Side-chain replacements in a minibinder for a TIM-barrel protein

The target was a TIM-barrel domain-containing protein from Hyphomicrobiales.

Target sequence: MSRSGSAKCIQIYAPSLLHLPQGSPLVMATLPVIDWNDCLLQALRTGCEGRRELAYAAMVMVDPFACWEDFADLLQERGLSGVINFPPASVVEQATVAGTIDAGQETEFRRLEWFGSLGFRTIFATSTNHAIAVAQDRLRISLDAILYVSPAALEVPIRDEIELVAAHGSLAADQSPSLPVYELRAPDA

Starting binder sequence: RRELTEEEVLEEMEILKDIMFKASKFVFKRITGEEMTEEEKEIARAIVDAIVEEIMERYLARR

Computed backbone of the complex, before any changes:
């Protein structure tokens, strides 16, 4: 999925994107045209090498049908130590009262908390600013970064590599010193 | 909390249906520039519901 804009690259492992129409706007990833988590499961089963020490597996975390224990076991076998809720439910959920989390985001938080309890590192993806502070409080030490998915990110063409770049302005200013915030950007801008 | 009860599965299924419907509206507006009519919304809801329930039926059949 991505290459980090920092000296230490964060890698988001999203093989499911390769099953979507290449070149189409990223917003298409929110549609139910593929079984996102099944695509990930198949990719992991076909033998990812254990070279992905700081890779974060992108999973639809509002999926009630996934066997999350099987994913956790397989991720550990393949050496992926991180997870991210991607695509985030907040892309399509309306913002609520400040500090309030919609039902989809609540499910995402509970699943990220669960993975964190197993020792996974987490990235929280969100389209809403207020959820960033909630993520810091809920996920605490497991939380490595925020992926902010802006309206501009939804226009990024789907391809094998999408850049992660450091966020600027008020998003970055309100975070703890150790919590980077990233955005998605098309390569070759 | 590793396993969801039937009640929890049904609750999360409804959350997924809502998210998928909202995604359909969002993409429709992005592609066409227009909001769905009420008739288009009803059709989209029916399609989303059918997809999720088919997935659920396959999930239950494997158990």
């Amino acid at each position: 999925m991505s290459r980090s804009g920092s000296a230490k690259c964060i890698q988001i492992y999203a093989p499911s994107l390769l099953h979507l129409p290449q070149g189409s706007p990223l917003v298409m990833a929110t549609l139910p045209v593929i079984d996102w988590n099944d695509c990930l499961l198949q990719a992991l089963r076909t033998g990812c090498e254990g070279r992905r020490e700081l890779a974060y597996a992108a999973m639809v975390m509002v999926d009630p049908f996934a066997c999350w224990e099987d994913f956790a076991d397989l991720l550990q076998e393949r050496g992926l130590s991180g997870v991210i809720n991607f695509p985030p439910a907040s892309v399509v959920e309306q913002a609520t009262v400040a500090g309030t989390i919609d039902a989809g985001q609540e499910t995402e938080f509970r699943r990220l908390e669960w993975f964190g309890s197993l020792g996974f590192r987490t990235i929280f993806a969100t389209s809403t600013n207020h959820a960033i502070a909630v993520a810091q409080d809920r996920l605490r030490i497991s939380l490595d970064a925020i992926l902010y998915v802006s309206p501009a990110a939804l226009e990024v063409p789907i391809r094998d590599e999408i850049e992660l770049v450091a966020a600027h302005g008020s998003l970055a200013a309100d975070q703890s010193p150790s919590l980077p915030v990233y955005e998605l950007r098309a390569p070759d801008a | 909390r590793r396993e969801l009860t039937e009640e929890e599965v049904l609750e999360e299924m409804e959350i997924l249906k809502d998210i998928m419907f909202k995604a359909s509206k969002f993409v429709f507006k992005r592609i066409t520039g227009e909001e769905m009519t009420e008739e288009e919304k009803e059709i989209a809801r029916a399609i989303v519901d059918a997809i999720v329930e088919e997935i659920m039926e396959r999930y239950l059949a494997r158990r």

All structures and binding changes described here were computed by a structure prediction model, and none was measured.

The first candidate, R2Y/R30Y, was a far better predicted binder than the start and became the incumbent. In the binder's N-terminal loop, Arg2 had only grazed the target's Glu69 and Trp114, whereas Tyr2 lay against Trp68 and Trp114, hydrogen-bonded to Arg111 and made a backbone hydrogen bond to Glu69. In the binder's first helix, Tyr30 traded a salt bridge with the target's Glu155 for a hydrogen bond and added packing against target residues Pro25 and Val27. Aromatic rings plausibly suited both partly nonpolar patches, but the gain could not be divided between the two replacements.

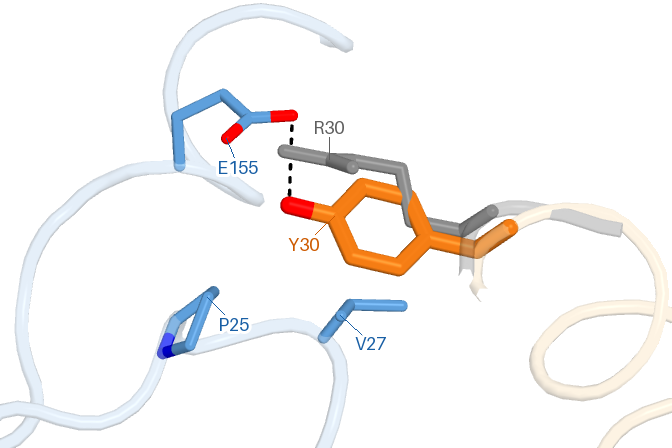
R30Y beside the target's Pro25, Val27 and Glu155, with the old side chain in gray, the new one in orange and target residues in blue. Dashes in these pictures mark polar contacts in a single prediction; only those that persist from model to model count as bonds in the text.

V9A/I15Y, both in the first helix, was computed to be strongly unfavorable. Ala9 lost a faint contact with the target's Pro64. Ile15 had rested on the target's Ala103, and Tyr15 instead hydrogen-bonded to Glu93 and the backbone of Gly104. Among the losses elsewhere was the salt bridge from the binder's Glu12 to the target's Arg111. The bulky ring may have disturbed the surrounding fit, though neither replacement was tested alone.

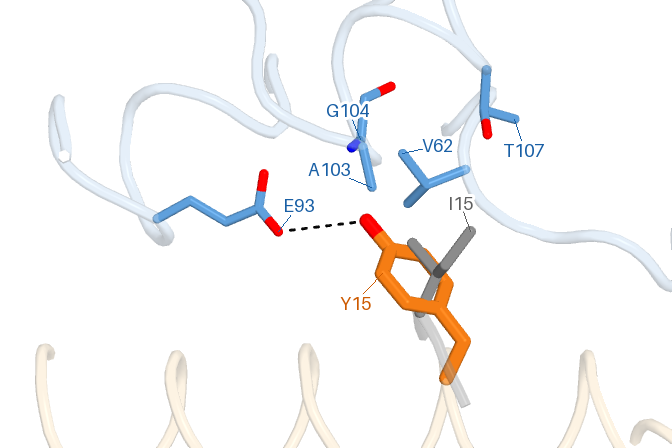
I15Y with the target's Glu93, Ala103 and Gly104.

Next came E12I, in the same helix, and it gave a much poorer predicted binder. Glu12 had leaned on the target's Pro64 while pairing with Arg111. With isoleucine there, the model could not place the binder reliably, so no new contacts could be read. Removing the charged partner of a target arginine was a likely cause.

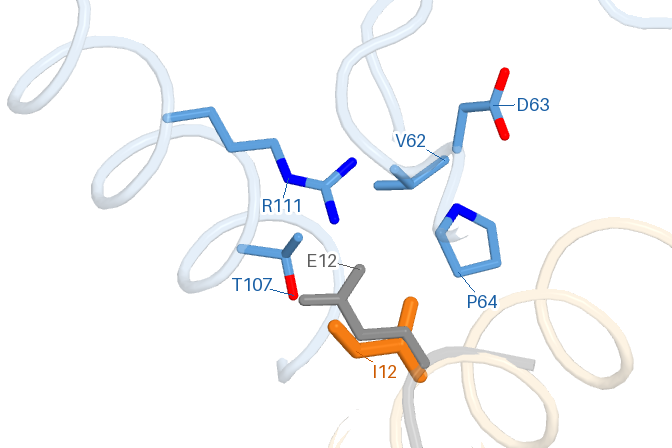
E12I near the target's Pro64 and Arg111.

At the binder's N-terminus, R1H left predicted binding about the same, and the incumbent stayed. Histidine kept the backbone hydrogen bond to the target's Glu69 but lost arginine's packing against that residue. A backbone bond does not require a particular side chain, which may explain the tolerance.

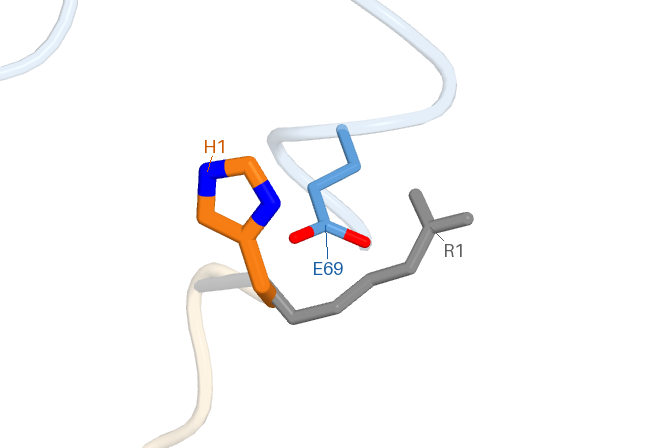
R1H next to the target's Glu69.

Y30G was computed to be unfavorable. The binder's Tyr30 had covered the target's Pro25, Val27 and Glu155, while glycine made no lasting contact. Glycine also tends to destabilize helices, so both lost packing and a looser first helix could have contributed.

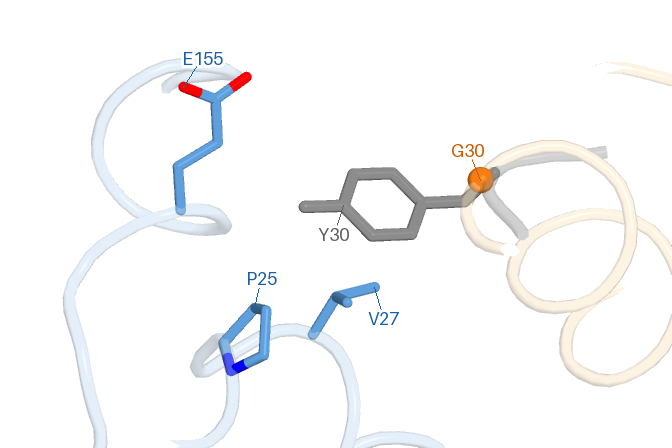
Y30G opposite the target's Pro25, Val27 and Glu155.

The candidate L4R/E12D was a poorer predicted binder than the incumbent. In the N-terminal loop, Arg4 kept leucine's contact with the target's Pro64 and added a hydrogen bond to its backbone, but brought a positive charge close to the target's Arg111. Asp12 retained both the Pro64 contact and the salt bridge with Arg111. Charge repulsion or the shorter reach of aspartate might have been responsible, and this pair could not distinguish them.

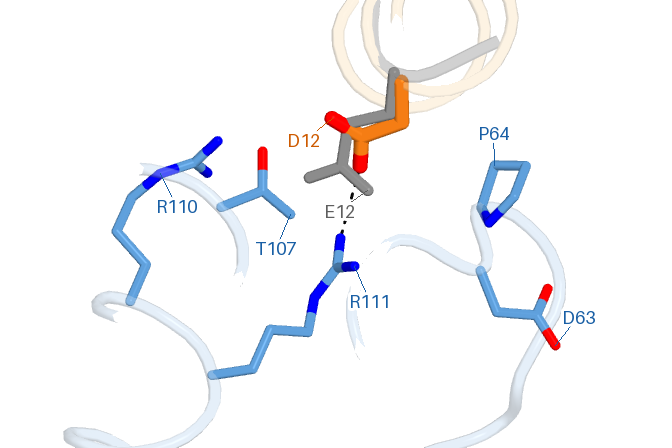
E12D with the target's Pro64, Arg110 and Arg111.

In the binder's second helix, M56Y was computed to be favorable, and it joined the two earlier tyrosines in the incumbent. Methionine and tyrosine both packed against the target's Phe65, so no new partner accounted for the gain. A rigid aromatic ring may simply have fitted the phenylalanine better than a flexible chain did.

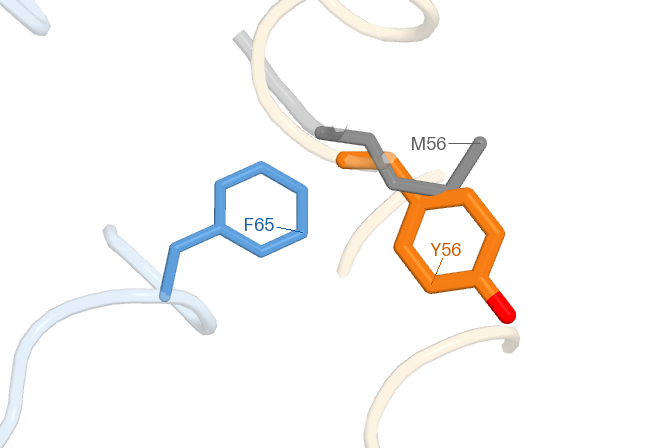
M56Y beside the target's Phe65.

Y2F made no appreciable difference to predicted binding, so Tyr2 was retained. Phenylalanine preserved the packing with the target's Trp68 and Trp114 and the backbone bond to Glu69, and it lay against Arg111 where tyrosine had formed a hydrogen bond. This suggested that the hydroxyl was dispensable as long as the ring remained.

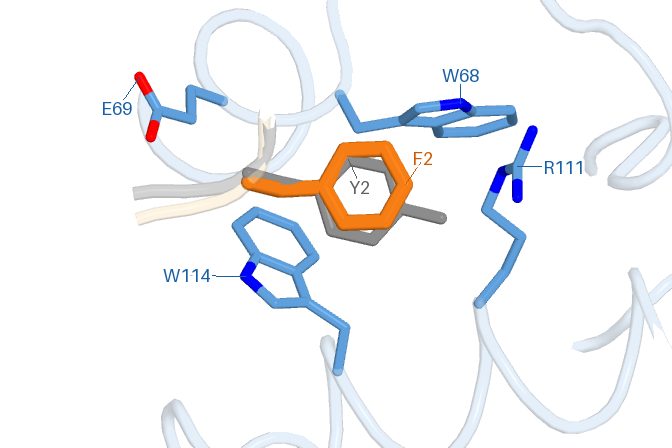
Y2F among the target's Trp68, Glu69, Arg111 and Trp114.

R1K was computed to be neutral and was not kept. In this incumbent, Arg1 formed a salt bridge with the target's Glu69. Lysine stayed against that residue with a backbone hydrogen bond in place of the bridge, apparently an even exchange.

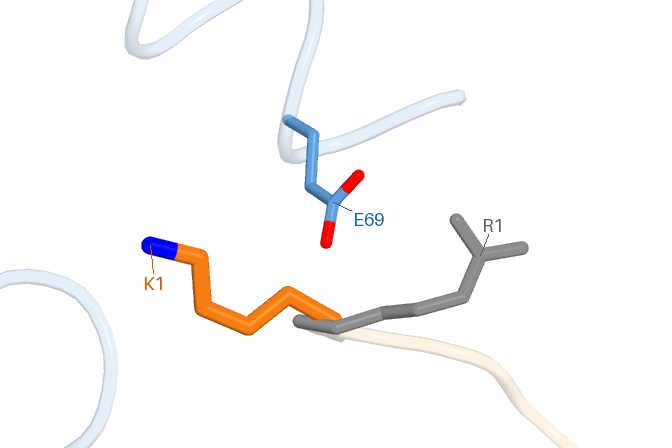
R1K next to the target's Glu69.

R1H, now tried on the incumbent carrying Tyr56, again left the prediction essentially unchanged and was set aside. Histidine gave up the salt bridge and only brushed the target's Glu69 and Trp114. Chain ends are often mobile and exposed to water, which could be why this ion pair counted for so little.

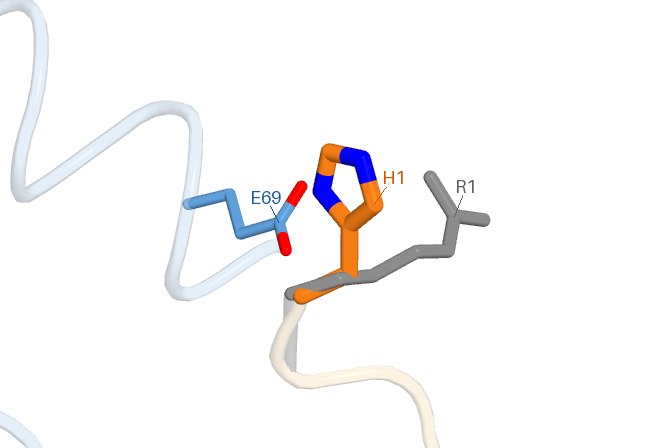
R1H in the Tyr56 background, with the target's Glu69.

I55R, in the second helix, produced a better predicted binder and was carried forward. Ile55 had touched the target's Ile34 and Phe65. Arginine maintained the Phe65 contact, hydrogen-bonded to the backbone of Pro32 and Ile34, and formed a salt bridge with Asp35. The binder's Arg58 also paired with Asp35, while its Ile51 and Leu16 gained contacts with the target's Pro32 and Val62, respectively. Arginine probably suited this spot because its long stem could pack while its charged tip reached polar partners.

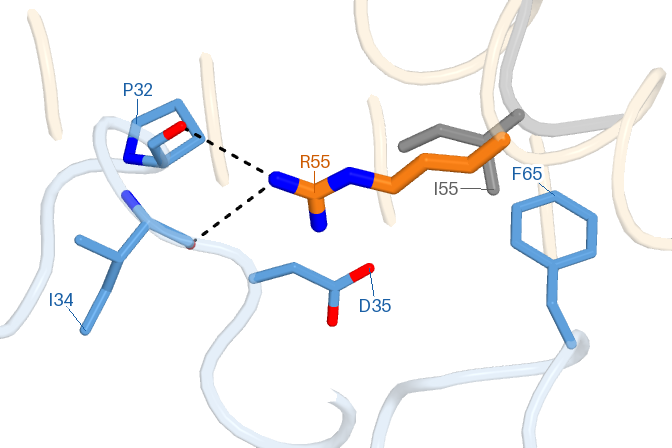
I55R with the target's Pro32, Ile34, Asp35 and Phe65.

Against this new incumbent, E12W was computed to be unfavorable. The binder's Glu12 had by now been bridging both Arg110 and Arg111 of the target. Tryptophan packed against Pro64, Thr107 and Arg110 but could form neither salt bridge, and a new one from the binder's Glu8 to Arg110 evidently did not make up the difference. Together with E12I, this pointed to a need for negative charge at position 12.

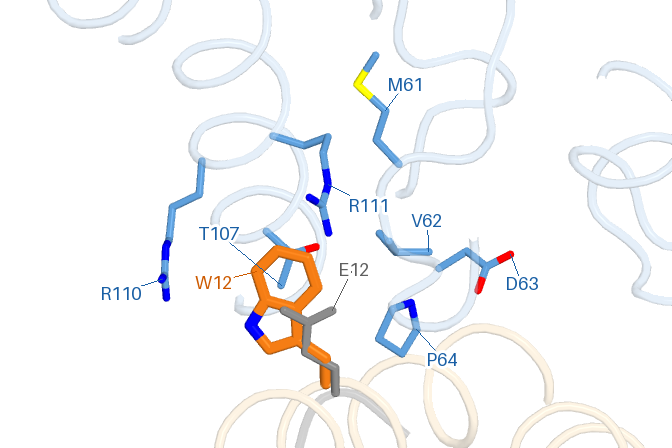
E12W among the target's Pro64, Thr107, Arg110 and Arg111.

With Y30K, predicted binding held roughly level, and tyrosine stayed. Lysine exchanged the ring's packing against the target's Pro25, Val27 and Glu155 for a salt bridge with Glu155. Either way of engaging this patch seemed to serve, whereas glycine had offered neither. Since the original Arg30 made the same bridge, the result hinted, without proving it, that R2Y had supplied much of the first candidate's gain.

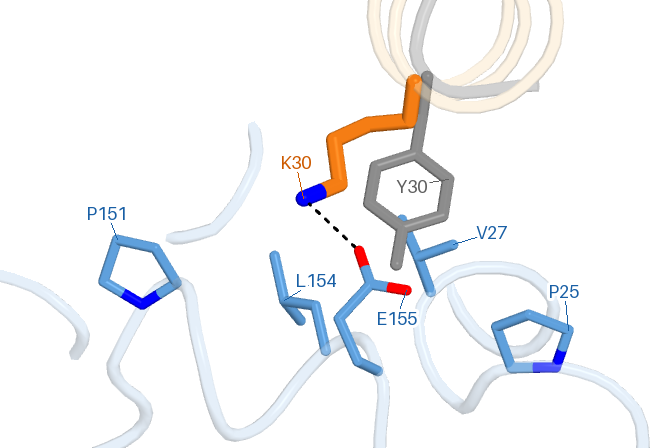
Y30K opposite the target's Pro25, Val27 and Glu155.

The first-helix replacement I19V was neither a better nor a poorer predicted binder, leaving the incumbent in place. The shorter valine still reached the target's Glu93 but no longer met Val62, a contact that therefore appeared to matter little at this position.

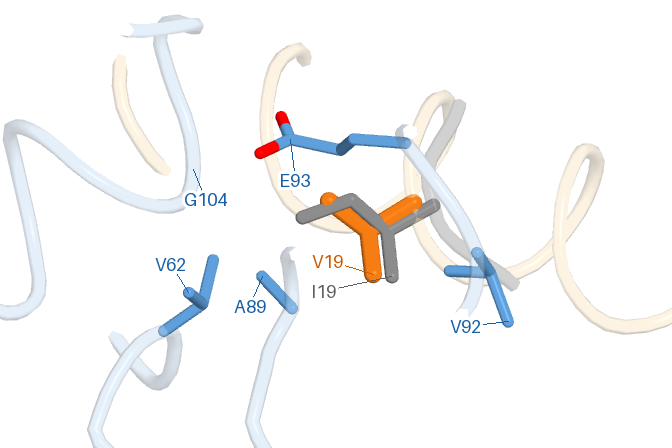
I19V near the target's Val62, Val92 and Glu93.

Y59F, in the second helix, was computed to have little effect and was not adopted. Both rings rested against the target's Phe65, suggesting that the hydroxyl added little.

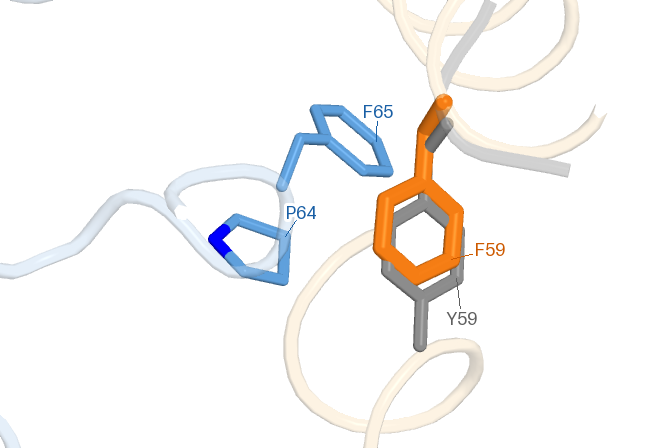
Y59F beside the target's Pro64 and Phe65.

The best design overall carried R2Y/R30Y/I55R/M56Y. It was a far better predicted binder than the start, and its interface was modelled with confidence.

Final binder sequence: RYELTEEEVLEEMEILKDIMFKASKFVFKYITGEEMTEEEKEIARAIVDAIVEERYERYLARR

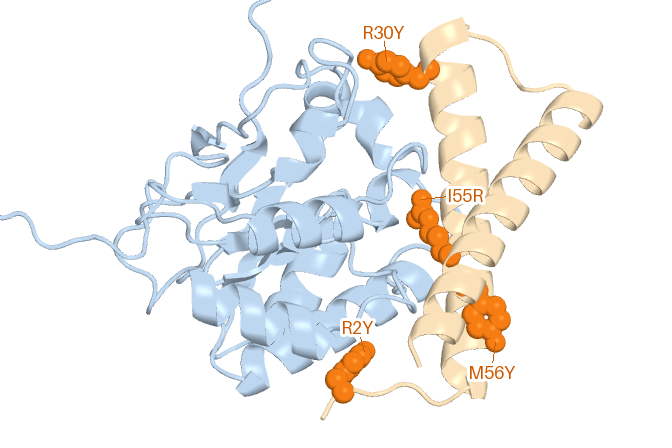
The final complex, with the target in pale blue, the binder in pale orange and the side chains that differ from the start as orange spheres.

For this target, the predictions favored an aromatic ring at binder position 2, against the target's Trp68 and Trp114, and glutamate at position 12, facing its Arg110 and Arg111. Position 30 was served about equally by tyrosine or lysine engaging the target's Glu155. On the second helix, they favored arginine at position 55, reaching the target's Asp35 and nearby backbone, and tyrosine at position 56 against its Phe65, with either tyrosine or phenylalanine alongside at position 59. Position 1 tolerated lysine or histidine, and position 19 tolerated valine. The predictions argued against hydrophobic replacements at position 12, glycine at position 30, and the pairs V9A/I15Y and L4R/E12D, which suggested caution with extra bulk near the target's Ala103 or positive charge near its Arg111.